# An antibody Fv against the hydrogenase assembly protein HypC

## The starting interface

The starting design is an antibody Fv directed at HypC from Candidatus Komeilibacteria. The target sequence may represent one domain of that protein. All structures and changes in binding described here are computational predictions rather than experimental observations.

Target: MCFTIPRKIVSVHGTVAVLEDGTEADIEGIPGCRPDDYLFVTSGIAIERIDKDDGDASRRLIKKTYVEISNRN

Starting design: VH: EVQLVESGGGLVQPGGSLRLSCAASGFDLNEYSMHWVRQAPGKGLEWVASIYAVFGITSYADSVKGRFTISADTSKNTAYLQMNSLRAEDTAVYYCARGMEDDDDPLGLYSPFDYWGQGTLVTVSS VL: DIQMTQSPSSLSASVGDRVTITCRASQSIYNYLAWYQQKPGKAPKLLIYSYDTLQSGVPSRFSGSRSGTDFTLTISSLQPEDFATYYCQQPFGGIYTFGQGTKVEIK

Here is the predicted structure of the unmutated complex.
Amino acid sequence: MCFTIPRKIVSVHGTVAVLEDGTEADIEGIPGCRPDDYLFVTSGIAIERIDKDDGDASRRLIKKTYVEISNRN
Amino acid sequence: EVQLVESGGGLVQPGGSLRLSCAASGFDLNEYSMHWVRQAPGKGLEWVASIYAVFGITSYADSVKGRFTISADTSKNTAYLQMNSLRAEDTAVYYCARGMEDDDDPLGLYSPFDYWGQGTLVTVSS
Amino acid sequence: DIQMTQSPSSLSASVGDRVTITCRASQSIYNYLAWYQQKPGKAPKLLIYSYDTLQSGVPSRFSGSRSGTDFTLTISSLQPEDFATYYCQQPFGGIYTFGQGTKVEIK
């Protein structure tokens, strides 16, 4: 089972976001990106933005779910 | 109480292989990233490899890519470093370390290391 | 790759001295900077993360600061147990880089 992990924005420069992994994402089609928000990224292109609070909660849930699945096996 | 215990170090010839183990206790290895850091005698710290086992995320320093493989067995709460094609410059004390968890980033994907083992010595020489 | 240049490489100081150690990143690493202490024959110990946040149990005489890509570790009044080697580390981008280390010796 493979989950896409949303990546934290560390800075925004025009149509480019720098992510926590040091890579860049094209955000031209994604309004409202700010540092500490999260992005789902495919092949260097941002496809969805999640605000800070929802992104934090999503990452907690993703971690909990993966740990629970791992412990069942 | 969080503890990390490395083992598997020793003397090996150039071109040889070793597997290091990092046995973790006091926490679930599935919940944290794990890292290998080495220190050559009298030298500074050099990061080697990282794994976040539950997500299958790994990364390596350029100096070891293609030769070293980090892995984890979460049922044994143990991380491993498989070292192949060893060179004299790989001679070092190898530490395992745990990536810290922060309230602002509960996953800790790219975090500093809050707990370290005491290290295991790898000597690569003829 | 991000280079971390640490200075000085060594210093001698007396108990009670104010000690500063600097670390410069070759490019922006934002707030992603940690400081570690290592005593001879021991594993490193985390002191500071996010450039200025003290790890639990670390004495308040340790502090960190930032100016652009220049980061500073300060020990306000050096104690006998502070004689050690200090390393900065950037964990940004999942490619971890340590500075070369600063050895703090007793004068």

Numbering runs sequentially along each chain and follows no antibody scheme. Binder residues carry the label HC (heavy chain) or LC (light chain), and unlabelled residues belong to the target.

The heavy chain lies against a helical face of HypC. In CDR-H1, HC Asn30 hydrogen-bonds to Ser70, while HC Glu31 touches Val67 and makes a backbone hydrogen bond with Lys63. HC Val54 and HC Phe55 of CDR-H2 meet the surface around Tyr66. CDR-H3 forms salt bridges from HC Glu101 to Lys63 and from HC Asp105 to Arg59, with HC Pro106 and HC Leu107 resting on the same helix. HC Tyr110 covers the loop at Glu20 and Asp21, and LC Tyr30, LC Tyr32 and LC Phe92 gather around Val10 on a neighbouring strand.

Each trial is compared with the parent, meaning the best design up to that point.

## CDR-H3 and its flanking loops

Trial 1 introduces HC E101D/L107F and ranks lower than the parent. One mutation shortens the acid that pairs with Lys63, and the other enlarges the side chain lying against Arg59 and Lys63. The variant has no reliable pose, so the loss cannot be traced to either contact.

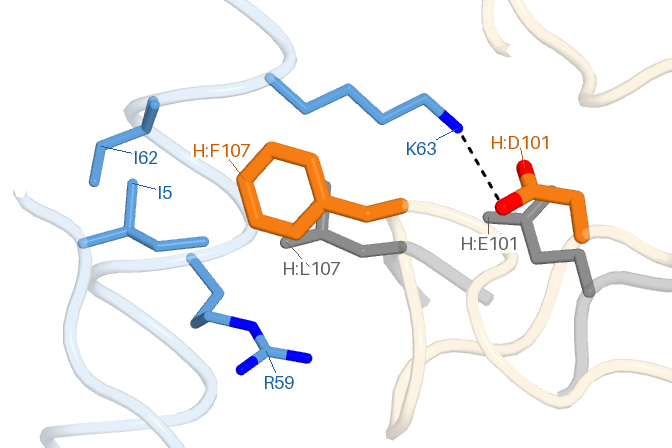
HC L107F and E101D beside Ile5, Arg59, Ile62 and Lys63, with old side chains in gray, new ones in orange and target residues in blue. Dashes in these pictures mark polar contacts in a single prediction; the text counts only contacts that most of the models share.

Trial 2, HC N30E/D105W/Y110F with LC Y32E, is predicted to bind far worse. Tryptophan cannot keep the salt bridge from HC Asp105 to Arg59, although it removes a negative charge near Glu20. LC Glu32 puts a charge where a ring lay against Val10, and the Ser70 partner and the ring over Glu20 also change. Without a dependable pose, these remain only possible causes.

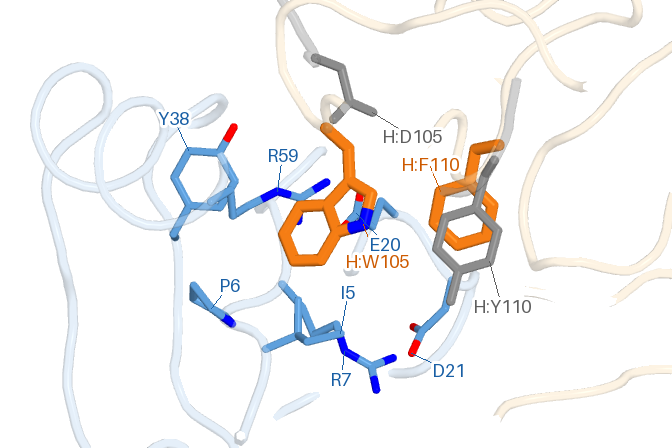
HC D105W and Y110F overlaid on the parent's pose, near Ile5, Glu20, Asp21, Tyr38 and Arg59.

In trial 3, HC V54G/Y110E gives a much poorer predicted binder, again with no trustworthy placement. Glycine removes the side chain that met Tyr66 and Val67. Glutamate replaces the ring over Glu20 and Asp21 with an acid, which those acidic residues would be expected to repel.

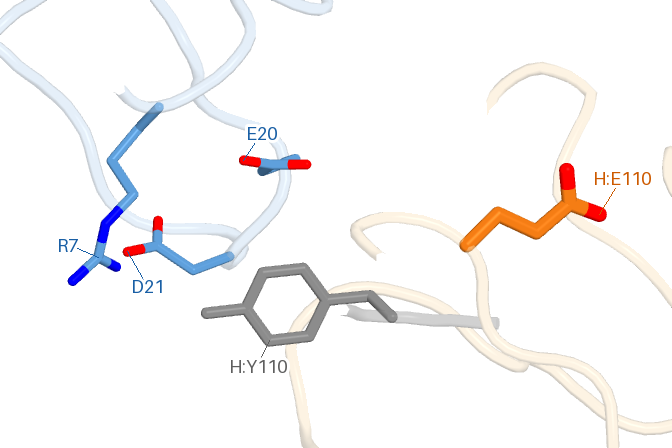
HC Y110E overlaid on the parent's pose, with Arg7, Glu20 and Asp21.

Trial 4 combines HC G99A/E101D with LC I29V/P91S and ranks far higher, becoming the new parent. HC Asp101 keeps the salt bridge to Lys63, and HC Pro106 gains contact with Arg59. The other mutated positions make no steady contact with HypC before or after, so the contacts explain little of so large a gain. Exchanging glycine and proline residues alters backbone freedom and may help the loops settle, but no mutation can be credited individually.

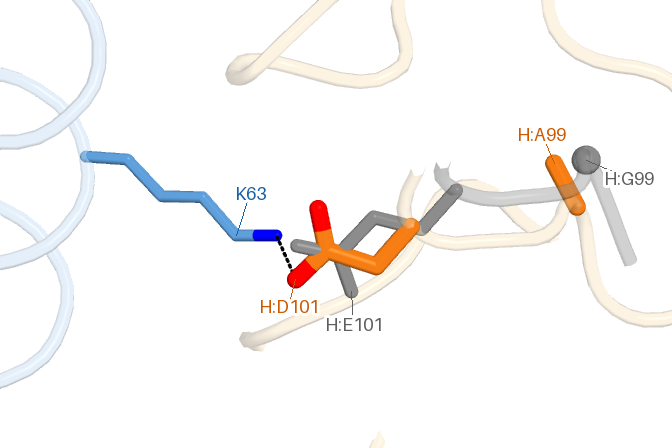
HC E101D and G99A, shown with Lys63.

## The Ser70 edge and the Glu20 loop

Trial 5 makes HC E31D with LC F92Y and is computed to be strongly unfavorable, yielding no reliable pose. The shorter acid may no longer reach Val67. LC Phe92 fits against Val10, Glu20 and Gly22, where an added hydroxyl could be hard to accommodate. Either conservative change could be responsible.

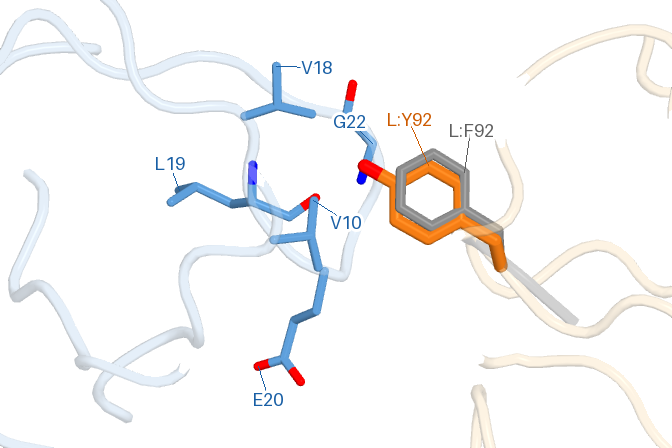
LC F92Y overlaid on the parent's pose, among Val10, Val18, Leu19, Glu20 and Gly22.

With HC N30F/Y110F, trial 6 ranks about level with the parent, which is retained. HC Phe30 rests against Ser70 in place of the hydrogen bond, and HC Pro106 loses its contact with Arg59. HC Phe110 covers Glu20 and Asp21 as the tyrosine did, suggesting that the ring matters more there than its hydroxyl.

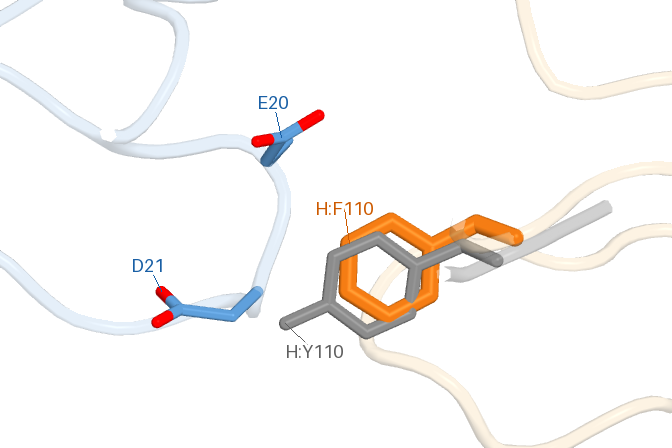
HC Y110F beside Glu20 and Asp21.

## The helical face and the adjoining strand

Trial 7, HC F55L/L107F, is a better predicted binder and is carried forward as the parent. HC Leu55 keeps the contact with Tyr66 but gives up Ile62. HC Phe107 meets Ile5, Arg59 and Lys63, as the leucine does in the previous parent, and its broad ring may suit the aliphatic stems of the basic residues.

Nearby, HC Asp104 gains a salt bridge to Lys8 and a backbone hydrogen bond with Arg59, while HC Asp105 loses its salt bridge to Arg59. HC Asn30 adds a hydrogen bond to Asn71. The parent now contains both mutations from trial 1, so their effect appears to depend on the surrounding sequence.

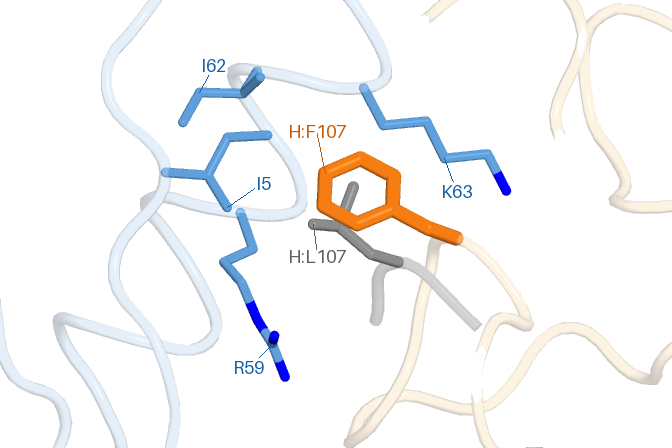
HC L107F with Ile5, Arg59, Ile62 and Lys63.

Trial 8 pairs HC Y110G with LC G93K and ranks far lower. Glycine leaves HC position 110 without steady target contact. LC Lys93 preserves the backbone hydrogen bond to Glu20 and reaches Asp21 and Gly22, but forms no salt bridge. CDR-H3 gains interactions with Arg60, while HC Asp104 loses its salt bridge to Lys8 and its bond to Arg59, and HC Asp105 approaches the like-charged Glu20. The missing ring may normally help hold this loop in position.

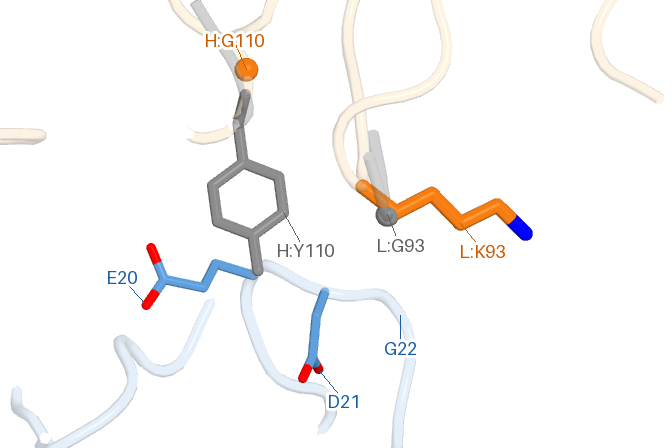
LC G93K and HC Y110G near Glu20, Asp21 and Gly22.

HC P106L with LC Y30V, in trial 9, is predicted to bind much worse. HC Leu106 still touches Arg59 but lacks the backbone hydrogen bond to Lys63, and HC Phe107 loses contact with Arg59. Proline's rigidity plausibly supports this turn. LC Val30 retains Val10 but loses both packing and hydrogen bonding with Ser11, so contacts are shed on both sides of the site.

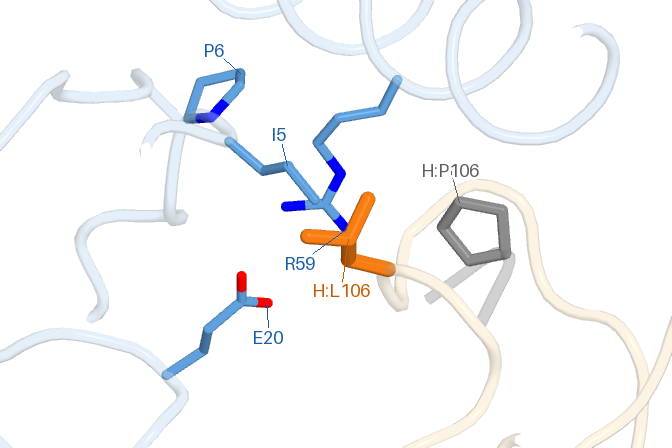
HC P106L with the parent laid onto the new pose, near Ile5, Pro6, Glu20 and Arg59.

## The CDR-H3 tip near Lys8

Trial 10 brings together HC Y52V/D104T/Y110L and LC Y30F, and the result is a far poorer predicted binder. HC Thr104 keeps the backbone bond with Arg59 but loses every interaction with Lys8. HC Leu110 touches Glu20 without Asp21, and LC Phe30 lacks the hydroxyl to bond with Ser11. HC Val52 gives up the tyrosine's marginal contact with Lys63 and Val67. New interactions with Arg60 and Val67 elsewhere apparently do not compensate.

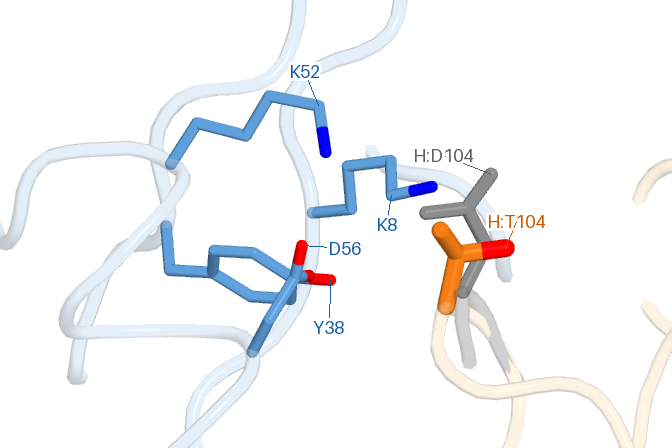
HC D104T with Lys8, Tyr38, Lys52 and Asp56.

In trial 11, HC D104I/P106Y is computed to be highly unfavorable. HC Ile104 lies against Asp56 and keeps the backbone bond with Arg59, but no longer engages Lys8. HC Tyr106 adds contact with Ile5 yet loses the backbone bond to Lys63, and HC Phe107 again parts from Arg59. Extra nonpolar surface seems a poor exchange for the charge pair and the proline.

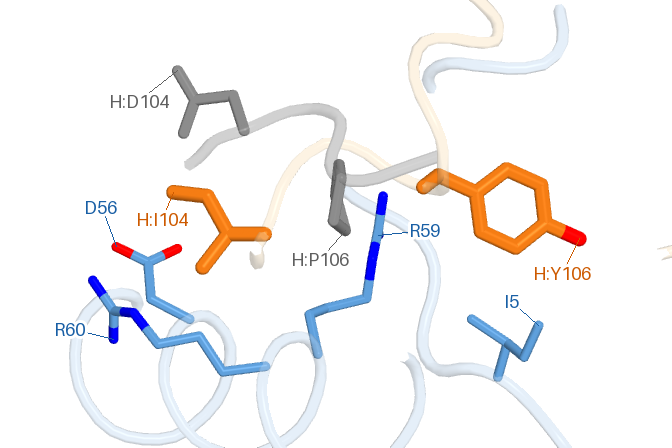
HC D104I and P106Y with the parent laid onto the new pose, near Ile5, Asp56, Arg59 and Arg60.

Trial 12, HC D28Y/Y52D/V54S/D104F, ranks far below the parent and cannot be placed with confidence. HC Phe104 has no charge to pair with Lys8, and HC Ser54 offers Tyr66 less nonpolar surface than valine does. HC Asp28 and HC Tyr52 only graze the target in the parent, although replacing them could affect loop shape. The contributions cannot be separated.

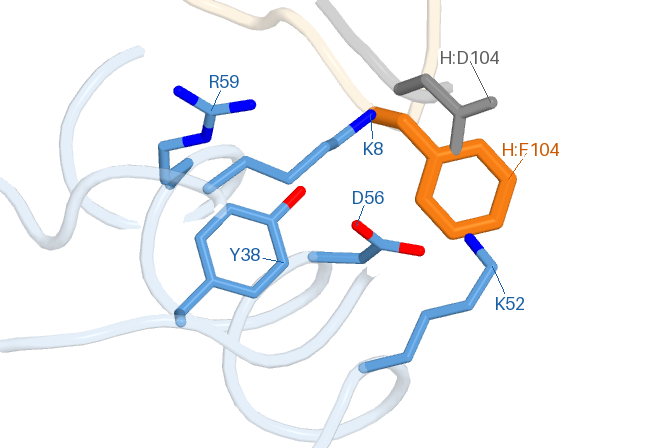
HC D104F overlaid on the parent's pose, with Lys8, Tyr38, Lys52, Asp56 and Arg59.

## The Tyr66 patch and the acidic loop

Trial 13 restores two starting residues through HC L55F/D101E and is predicted to bind worse. HC Phe55 touches Lys63 as well as Tyr66, and HC Glu101 maintains the salt bridge to Lys63. HC Val54 regains Val67 and HC Asp105 regains Arg59, but HC Asp104 loses its backbone bond with Arg59. The contacts do not clearly explain the decline, though the result favors the smaller side chains as a pair.

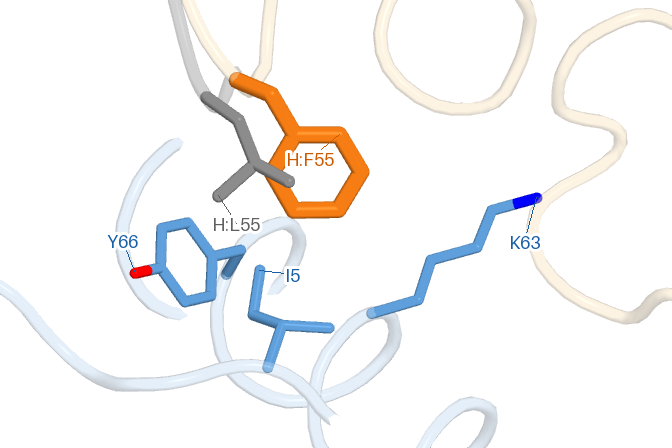
HC L55F beside Ile5, Lys63 and Tyr66.

For trial 14, HC Y110K with LC Y32M, the ranking is much lower. HC Lys110 forms a salt bridge with Glu20 but loses Asp21, and LC Met32 shifts from Val10 to Glu20. HC Asp101 gains a salt bridge to Arg60, while HC Asp104 loses its backbone bond with Lys8. A complementary charge does not appear to make up for removing both aromatic rings.

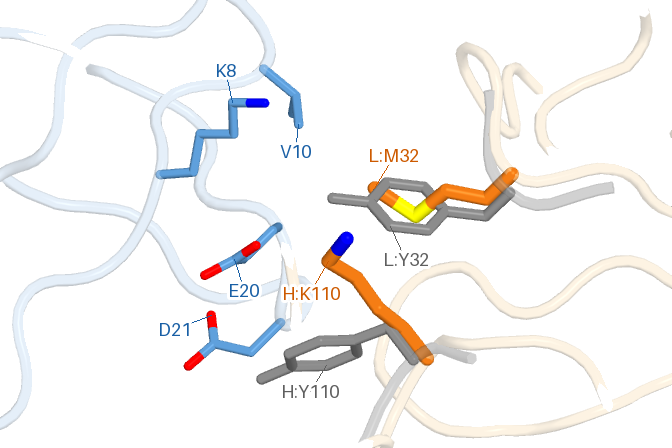
HC Y110K and LC Y32M near Lys8, Val10, Glu20 and Asp21.

Trial 15 makes HC E31D/L55F/I57K with LC Y51A and is predicted to bind far worse. HC Asp31 keeps the backbone bond with Lys63 but loses Val67, while HC Phe55 touches Ile5 and Tyr66. The hydrogen bond from HC Asn30 to Ser70 and the backbone bond from HC Asp104 to Lys8 both disappear. HC position 57 and LC position 51 make no steady target contact in either form. HC E31D also features in the decline of trial 5, but is never tested alone.

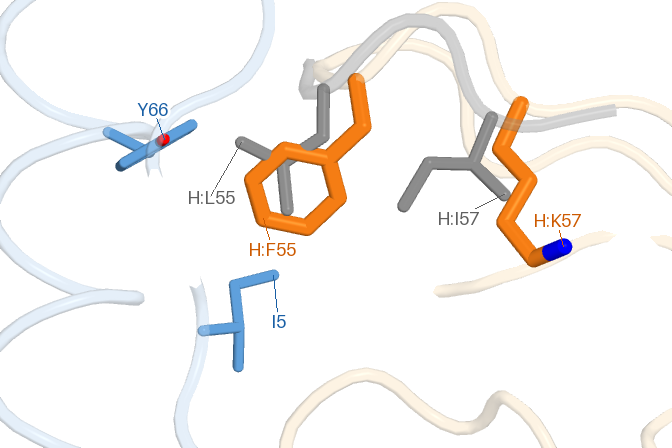
HC L55F and I57K, shown with Ile5 and Tyr66.

## The complete interface

The best design is that of trial 7, carrying HC F55L/G99A/E101D/L107F and LC I29V/P91S. It ranks far higher than the starting design, and its predicted interface is moderately confident.

Final design: VH: EVQLVESGGGLVQPGGSLRLSCAASGFDLNEYSMHWVRQAPGKGLEWVASIYAVLGITSYADSVKGRFTISADTSKNTAYLQMNSLRAEDTAVYYCARAMDDDDDPFGLYSPFDYWGQGTLVTVSS VL: DIQMTQSPSSLSASVGDRVTITCRASQSVYNYLAWYQQKPGKAPKLLIYSYDTLQSGVPSRFSGSRSGTDFTLTISSLQPEDFATYYCQQSFGGIYTFGQGTKVEIK

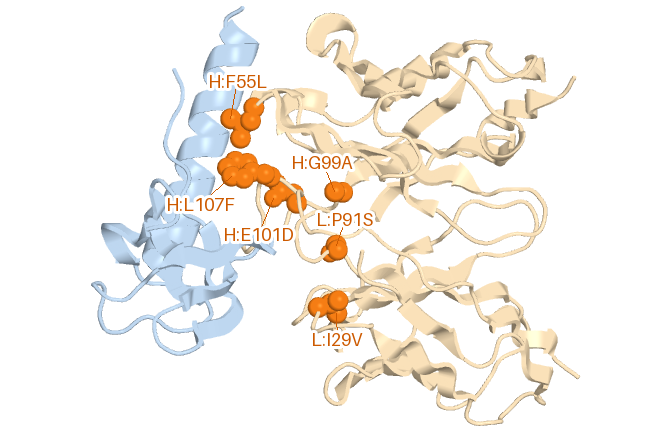
The whole final complex, with HypC in pale blue, the binder in pale orange and side chains that differ from the start as orange spheres.

Every trial changes several residues, so preferences at single positions are inferences. The predictions favor an acidic CDR-H3 facing the target's basic residues, with HC Asp101 at Lys63, HC Asp103 at Arg60 and HC Asp104 at Lys8. They also favor HC Pro106 and HC Phe107 against Arg59 and Lys63, modest nonpolar side chains at HC positions 54 and 55 against Tyr66, and HC Glu31 reaching Val67. The Glu20 and Asp21 loop appears to prefer an aromatic ring at HC position 110, whether tyrosine or phenylalanine. Around Val10, the favored arrangement keeps LC Tyr30, LC Tyr32 and LC Phe92, with the LC Tyr30 hydroxyl bonding to Ser11.

The changes to avoid are those that accompany large predicted losses: removing the charge of HC Asp104, replacing HC Pro106, shortening HC Glu31, shrinking HC Val54, giving up the ring at HC position 110, and altering the light-chain aromatics around Val10.